# Side-chain requirements of a minibinder against a Hint domain protein

The site considered here, on a Hint domain-containing protein from Acetivibrio clariflavus, mixes tryptophans and leucines with lysines and small polar residues. A binder must therefore cover nonpolar surface without denying the neighbouring polar groups either water or a partner. The structures and outcomes that follow come from a structural model, and are plausible predictions that no experiment has verified.

Target sequence: MMHGKNSLKMATESIGLIKAGKANMLDDIASITRTQNGYEFVTTDGIIFKMIDDDIPAAAKSVVKSMSDSTDELMTCLKREPEALFELVEETKELDNTILYRLRDDTEIKIFKSDLTHEQIICSTIGCFTGDTLVTTKEGLKRIDEVKTGDYVLSKDVKSGESAYKKVNYVYIKNTNKLVQLIVGTEEINTTSSHLFFTDSGWWKSAKNIKVGDRIFTAEGELKEVTATRVVDLEEAVRIYNLNVDEFHTYFIGKQGLLIHNNVLLR

Starting binder sequence: QSLLEIYADPEFAEALKKQFGDIFDPDNFGLTLPELADSVTAEKFLDFLKKNPDLDPDSNYILAQIVSFNDELYDVMDKFMKSR

Folding the sequences together gives this model.
Amino acid sequence: MMHGKNSLKMATESIGLIKAGKANMLDDIASITRTQNGYEFVTTDGIIFKMIDDDIPAAAKSVVKSMSDSTDELMTCLKREPEALFELVEETKELDNTILYRLRDDTEIKIFKSDLTHEQIICSTIGCFTGDTLVTTKEGLKRIDEVKTGDYVLSKDVKSGESAYKKVNYVYIKNTNKLVQLIVGTEEINTTSSHLFFTDSGWWKSAKNIKVGDRIFTAEGELKEVTATRVVDLEEAVRIYNLNVDEFHTYFIGKQGLLIHNNVLLR
Amino acid sequence: QSLLEIYADPEFAEALKKQFGDIFDPDNFGLTLPELADSVTAEKFLDFLKKNPDLDPDSNYILAQIVSFNDELYDVMDKFMKSR
């Protein structure tokens, strides 16, 4: 695989393959999108080229259309229907300049981060919890997979110390085949490695970094000890969830109300 | 994801340089977080922590994300914070 040093060569070869009706050999194309009169192609090294419909031979049209349809469906989910990503996307992988989306039919689409909004990048990369994880809401404890946009959750601004119920602006839904399991007291928490917990050392720690003996801050001001951790590799991906919480970007999970950040470098 | 992609506001970018410019070369703010974490030594990181003992909790979650990609930096950060 060429790592950007032969981007013009990749585009030239891809144009040649399409013109020869060999679009099924387009290994160097990251994505294809529909334009008014044809398609726009993006190489894995970021070269953009366009072909009008008349330049695409019949032998290549179905493959080009299929890749374009898959790209369009993915972008629609990212923009409008993030909950539908579970039905389309089997896995995501963040790379240096792209996010790789592996769809349920094994089609792989790489989207350049520069072509995504900040929110779309967060939706694809944010750390998450399994659906049975309890959240402290205005209506009491609620499974995270039952929390909806517009619900209110208990939140804390660690800088000011203020706690308040804040609106859920978005529900992020992803799949994972890897989890970190934490036992906090007697309660099991299942999360991705990057999710941040507020600890008694006065700083945030990711689930990957939490060790037995660490103590996690709770809604009632108590500290709860982590008694076990483990990494779990799943044979089948499971659905996982996170919340965008207004203003403070934190919320409380589990029966004990463990303080977590909604994960990312948000402003 | 890089710090520059997250902090598209020039005001935040200037604050980032002020807080972290002594440990992370501002020319490296475009690197991914794993690359940024690997750009500094544990010795330089510890010295930075000693010189900035009152790190803002908001800045701490930025460091928590960065050090999560480098076990040596994580250990330094954790021991330093526990000693305070």
């Amino acid at each position: 695989m060429m790592h950007g040093k032969n981007s013009l060569k990749m585009a030239t070869e891809s144009i040649g393959l399409i013109k020869a009706g060999k679009a099924n050999m387009l290994d160097d194309i990251a994505s294809i999108t529909r334009t008014q009169n044809g398609y726009e192609f993006v190489t894995t090294d970021g070269i953009i080229f366009k072909m009008i419909d008349d330049d695409i031979p019949a032998a290549a049209k179905s493959v080009v259309k299929s890749m374009s349809d898959s790209t369009d469906e993915l972008m629609t989910c990212l923009k409008r229907e993030p909950e539908a990503l579970f039905e389309l996307v089997e896995e995501t992988k963040e790379l240096d300049n792209t996010i790789l989306y592996r769809l349920r039919d094994d089609t792989e689409i790489k989207i350049f981060k520069s072509d995504l909004t900040h929110e779309q990048i967060i939706c694809s990369t944010i750390g998450c919890f399994t659906g049975d994880t309890l959240v402290t809401t205005k209506e009491g404890l609620k499974r995270i997979d039952e929390v909806k946009t517009g619900d209110y959750v208990l939140s804390k601004d660690v800088k000011s110390g203020e706690s308040a119920y804040k609106k859920v602006n978005y529900v992020y839904i992803k799949n994972t085949n890897k989890l970190v399991q934490l036992i906090v007291g007697t309660e099991e928490i299942n999360t991705t490695s990057s999710h941040l917990f507020f600890t008694d050392s006065g700083w945030w720690k990711s689930a990957k970094n939490i060790k037995v003996g660490d103590r996690i801050f709770t809604a009632e001001g108590e500290l709860k000890e982590v008694t076990a951790t483990r990494v779990v590799d799943l044979e089948e991906a499971v659905r996982i969830y996170n919340l965008n919480v207004d203003e403070f970007h934190t919320y409380f999970i589990g029966k004990q109300g463990l303080l977590i950040h909604n994960n990312v470098l948000l402003r | 994801q890089s710090l520059l992609e997250i902090y598209a506001d020039p005001e935040f970018a200037e604050a980032l340089k002020k807080q972290f410019g002594d440990i992370f070369d501002p020319d490296n703010f475009g690197l991914t977080l794993p690359e940024l974490a690997d750009s500094v030594t544990a010795e330089k990181f510890l010295d930075f922590l000693k010189k900035n003992p009152d790190l803002d909790p908001d800045s701490n979650y930025i460091l928590a994300q960065i050090v999560s990609f480098n076990d040596e930096l994580y250990d330094v950060m954790d021991k330093f914070m526990k000693s305070r």

The binder has 84 residues, so every higher number below belongs to the target. Initially, binder helices 5 and 6 lie against target W203 and W204. Each step alters the best design so far, called the template, and is compared with it.

## 1. M77W

Binder M77, in helix 6, packs against target W203. Replacing it with tryptophan is predicted to diminish binding sharply, and the template stands. The variant has no reliable placement on the target. A rigid double ring may fit poorly where a flexible methionine can adapt.

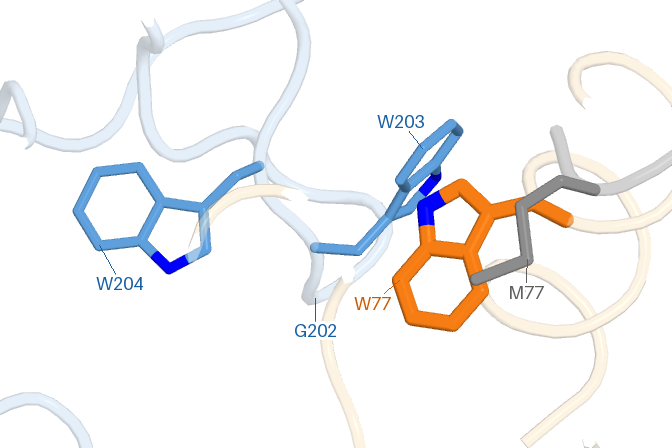
M77W overlaid on the template's pose near target G202, W203 and W204, with the old side chain gray, the new one orange and target residues blue. Dashes in these pictures mark polar contacts in a single prediction; the text goes by what most predictions agree on, which may be fewer bonds.

## 2. M81A

M81, one turn further along helix 6, also rests on target W203. The alanine variant ranks worse and is dropped. Its position is uncertain, but a methyl group probably cannot cover the tryptophan as methionine does.

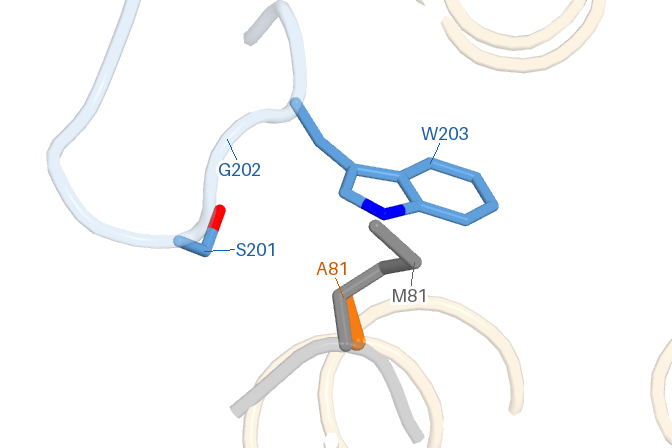
M81A beside target S201, G202 and W203.

## 3. S68A

S68, in helix 5, forms a backbone hydrogen bond with target K208. With alanine here, predicted affinity is much lower, so serine stays. No dependable pose emerges. Removing a hydroxyl need not break a backbone bond, and the known contact leaves this loss unexplained.

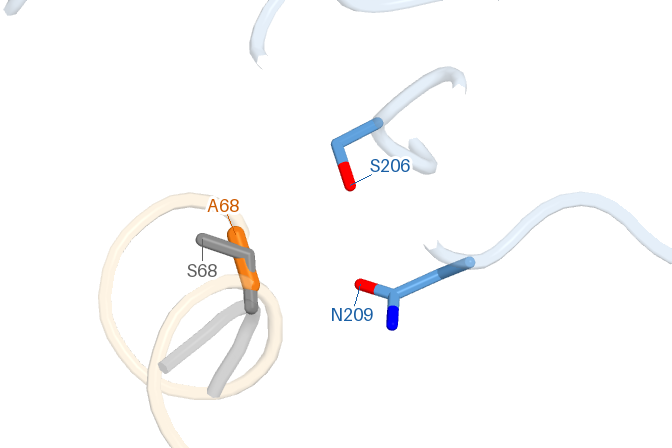
S68A superimposed on the template's pose near target S206 and N209.

## 4. K82F

K82, in helix 6, sits close to the like charge of target K205. Substituting phenylalanine is predicted to be very harmful and is not retained. The model cannot place this variant with confidence. Any relief from repulsion may be outweighed by putting a nonpolar ring in charged surroundings.

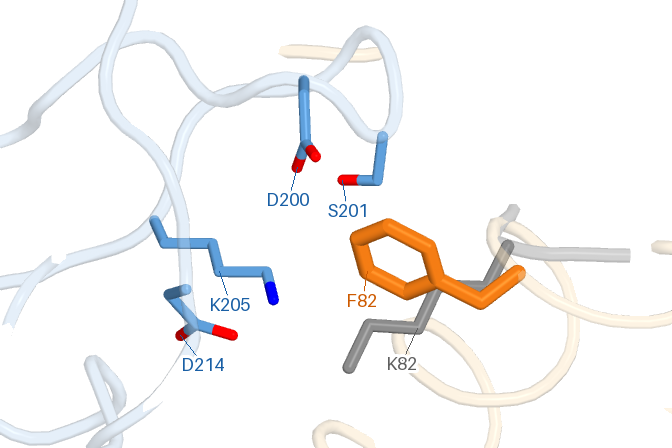
K82F on the template's pose, with target D200, S201, K205 and D214.

## 5. Q1D+F12M+D78S

Terminal Q1 makes a backbone hydrogen bond with target E94, while F12 in helix 2 has no lasting target contact. D78 in helix 6 touches target W203 and forms a salt bridge with K205. The combination ranks far worse, leaving the template unchanged. Without a trustworthy pose, the cause is open: serine cannot form the salt bridge, and D1 could repel E94.

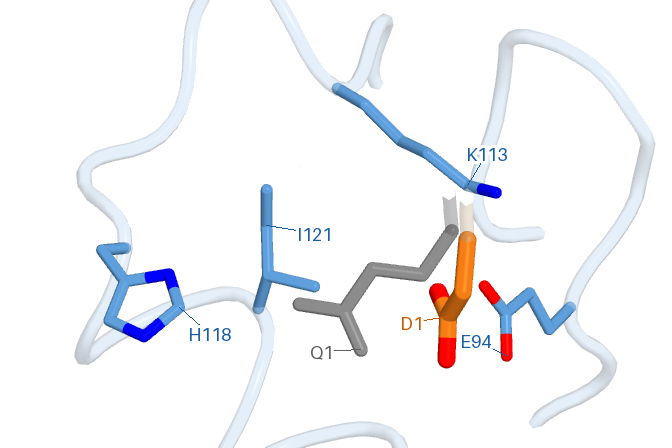
Q1D overlaid on the template's pose near target E94, K113, H118 and I121.

## 6. Y74F

Y74, in helix 6, packs against target W203 and N209 and hydrogen-bonds to K205 and the N209 backbone. Phenylalanine is predicted to boost binding, and this variant becomes the template. F74 loses those hydrogen bonds but packs against W203, K205 and N209, suggesting that the ring matters more than the hydroxyl.

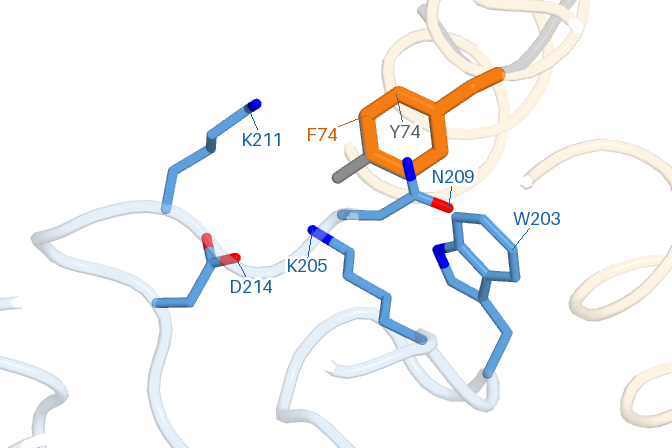
Y74F among target W203, K205, N209, K211 and D214.

## 7. Y61S+S68Q+M77V

Y61, in helix 5, contacts target L196, W204, H261 and L265. S68 supplies the backbone bond to K208, and M77 lies on W203. Predicted affinity is far lower after the three substitutions, and none is kept. The pose is unresolved. Losing the broad aromatic surface of Y61 is a plausible cause, although the other changes may contribute.

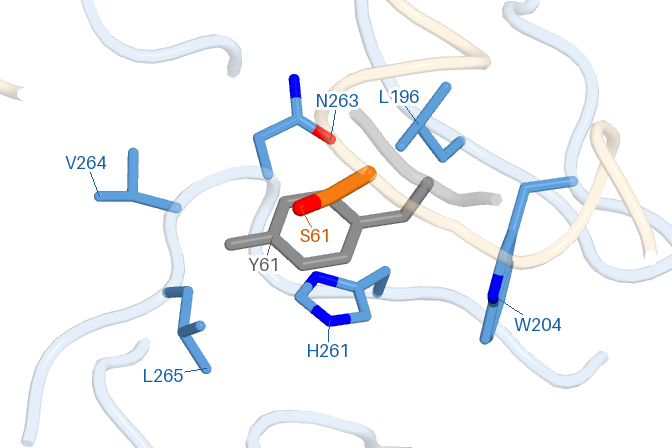
Y61S superimposed on the template's pose near target L196, W204, H261 and L265.

## 8. S68H+F74Y

S68 engages target K208 through the backbone, and F74 packs against W203, K205 and N209. Introducing histidine while restoring tyrosine is predicted to be helpful, and both pass into the template.

H68 retains the backbone bond, packs against target S193, S194, S206 and K208, and hydrogen-bonds to S206. Y74 touches W203 and N209 and again bonds to K205, while binder D71 gains a salt bridge with K208. Histidine's polar ring appears well suited to this serine-rich patch. Since tyrosine ranked below phenylalanine earlier, H68 is the likelier source of the gain, though it is not tested alone.

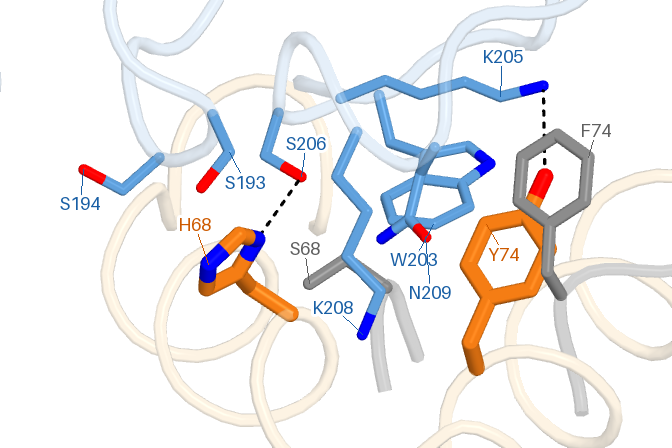
S68H+F74Y with target S193, S194, W203, K205, S206, K208 and N209.

## 9. T32S+D58F+M77F

T32, in helix 3, grazes target E94 and K113. D58 in helix 5 has no persistent partner, and M77 contacts W203. This variant ranks much worse and is set aside. It yields no credible pose. Tryptophan, valine and phenylalanine at position 77 all accompany large losses, consistent with a preference for a flexible, unbranched chain, but only tryptophan is tested in isolation.

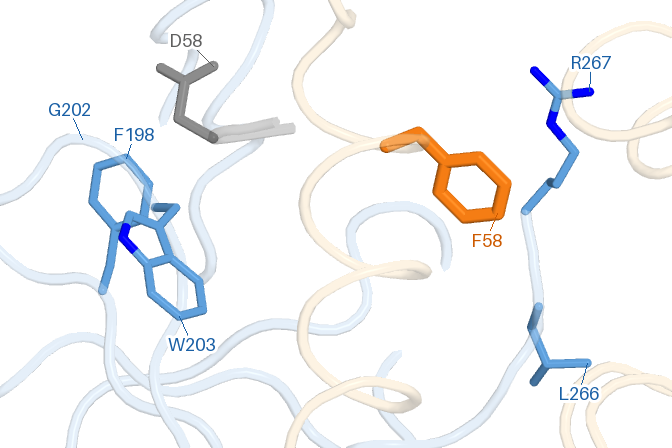
D58F laid over the template's pose near target F198, G202, W203, L266 and R267.

## 10. L3I+T32N+N60S

L3, in helix 1, makes no regular target contact. T32 brushes target E94 and K113, and N60 in helix 5 only skims W204. Together the substitutions are predicted to boost binding, and all three are carried forward.

The binder shifts, with S60 packing against W203 while I3 and N32 lack stable partners. Binder L31 gains a backbone hydrogen bond with target K113 and packing against I121, and P57 gains a backbone bond with W204. The smaller serine may let helix 5 settle more favorably, but individual contributions cannot be separated.

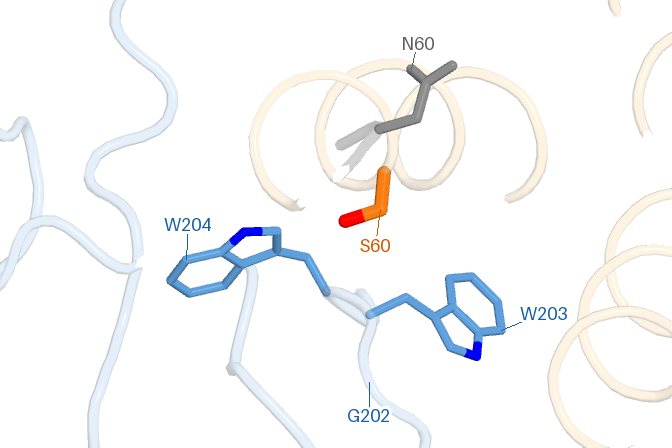
N60S near target G202, W203 and W204, with the previous binder overlaid on the new pose.

## 11. T41S

T41 lies in a binder loop with no sustained target contact. Serine is predicted to be harmful, so threonine remains. S41 also lacks a partner, yet the pose moves and L31 loses its bond to target K113 and its packing against I121. The loop may help position helix 3 indirectly.

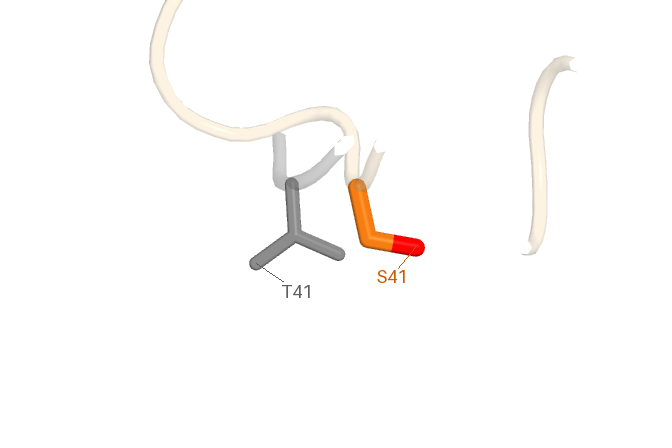
T41S, with no target residue near enough to draw.

## 12. Q19L

Q19, in helix 2, has no consistent contact with the target. Predicted affinity is higher with leucine, which joins the template. L19 does not engage the target either, but binder I3 now packs against target L265, while A64 loses contact with L196. Leucine may improve packing within the binder, although the contacts do not establish this.

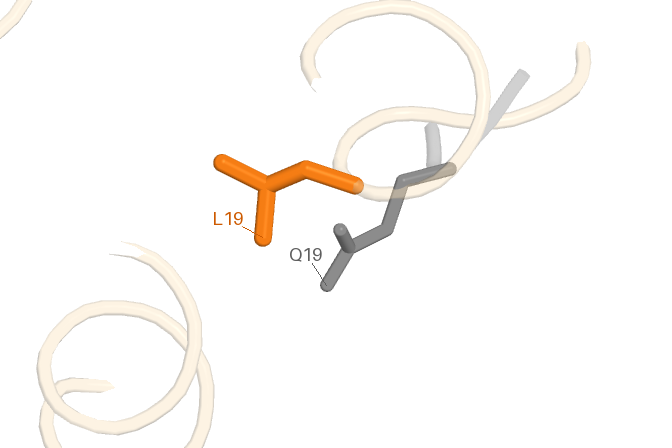
Q19L, with no target residue within drawing range.

## 13. Y7N+M81F+R84Q

Y7, in helix 1, packs against target L265, M81 against W203, and terminal R84 lightly touches G202. The substitutions are predicted to diminish binding greatly and are discarded.

F81 still meets W203, but N7 and Q84 have no lasting contacts. In the shifted pose, I3 leaves L265 and L31 loses its bond to K113. Binder D38 moves away from the like charge of target D96, evidently without compensating. Lost nonpolar coverage of L265 may account for part of the decline.

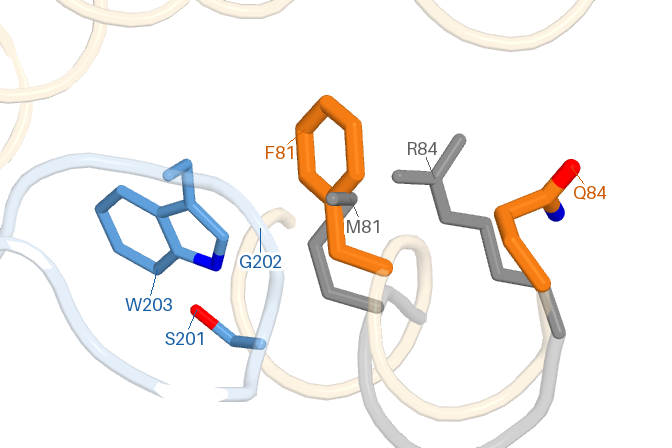
M81F+R84Q beside target S201, G202 and W203.

## 14. L31R+Y61A+M81R

L31, in helix 3, has its backbone bond with target K113 and packs against H118 and I121. Y61 contacts L196, W204 and H261, and M81 contacts W203. The variant ranks far worse, and the template is retained.

R31 still touches I121 and bonds to the backbone of target L116, R81 stays on W203, and A61 keeps only W204. As the pose shifts, binder Y7 reaches target H249, L55 reaches W203, and D38 moves away from D96, but A64 and V67 lose W203. Reduced packing along helix 5 probably outweighs the gains, though no single substitution can be blamed.

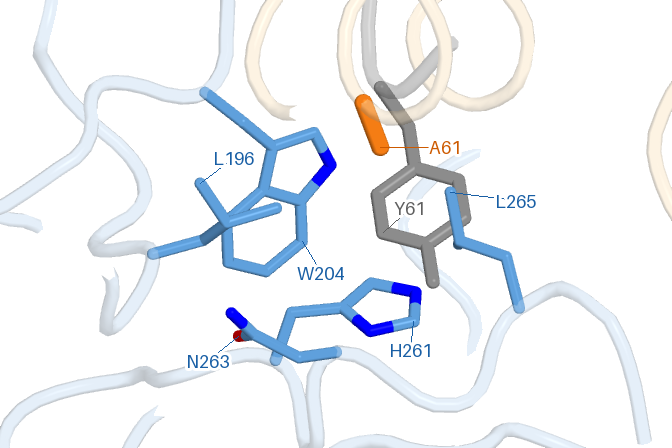
Y61A near target L196, W204, H261, N263 and L265.

## What the target wants from a binder

The best design is the template from step 12, which carries L3I+Q19L+T32N+N60S+S68H, with tyrosine restored at position 74. It ranks far better than the starting binder, and its interface is modelled with confidence.

Final binder sequence: QSILEIYADPEFAEALKKLFGDIFDPDNFGLNLPELADSVTAEKFLDFLKKNPDLDPDSSYILAQIVHFNDELYDVMDKFMKSR

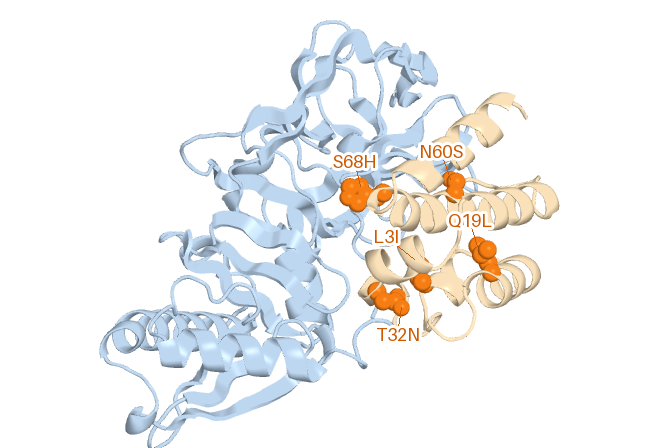
The final complex, with the target pale blue, the binder pale orange and side chains that differ from the start as orange spheres.

The predictions favor extensive coverage of target W203, supplied by binder S60, A64, V67, Y74, M77, D78 and M81. Methionine is the best-supported choice at 77 and 81, and either tyrosine or phenylalanine serves at 74. A large aromatic at 61 appears to suit target L196, W204 and H261. Further out, nonpolar surface from I3 and Y7 covers target L265, and L31 covers H118 and I121.

The polar margin is served by histidine at 68, acids at 71 and 78 opposite target K208 and K205, and lysine at 82, which finally pairs with target D214. Away from the interface, the predictions prefer leucine at 19 and threonine at 41. They argue against tryptophan at 77, alanine at 68 or 81 and phenylalanine at 82 and, less directly, against shrinking the tyrosines at 7 and 61.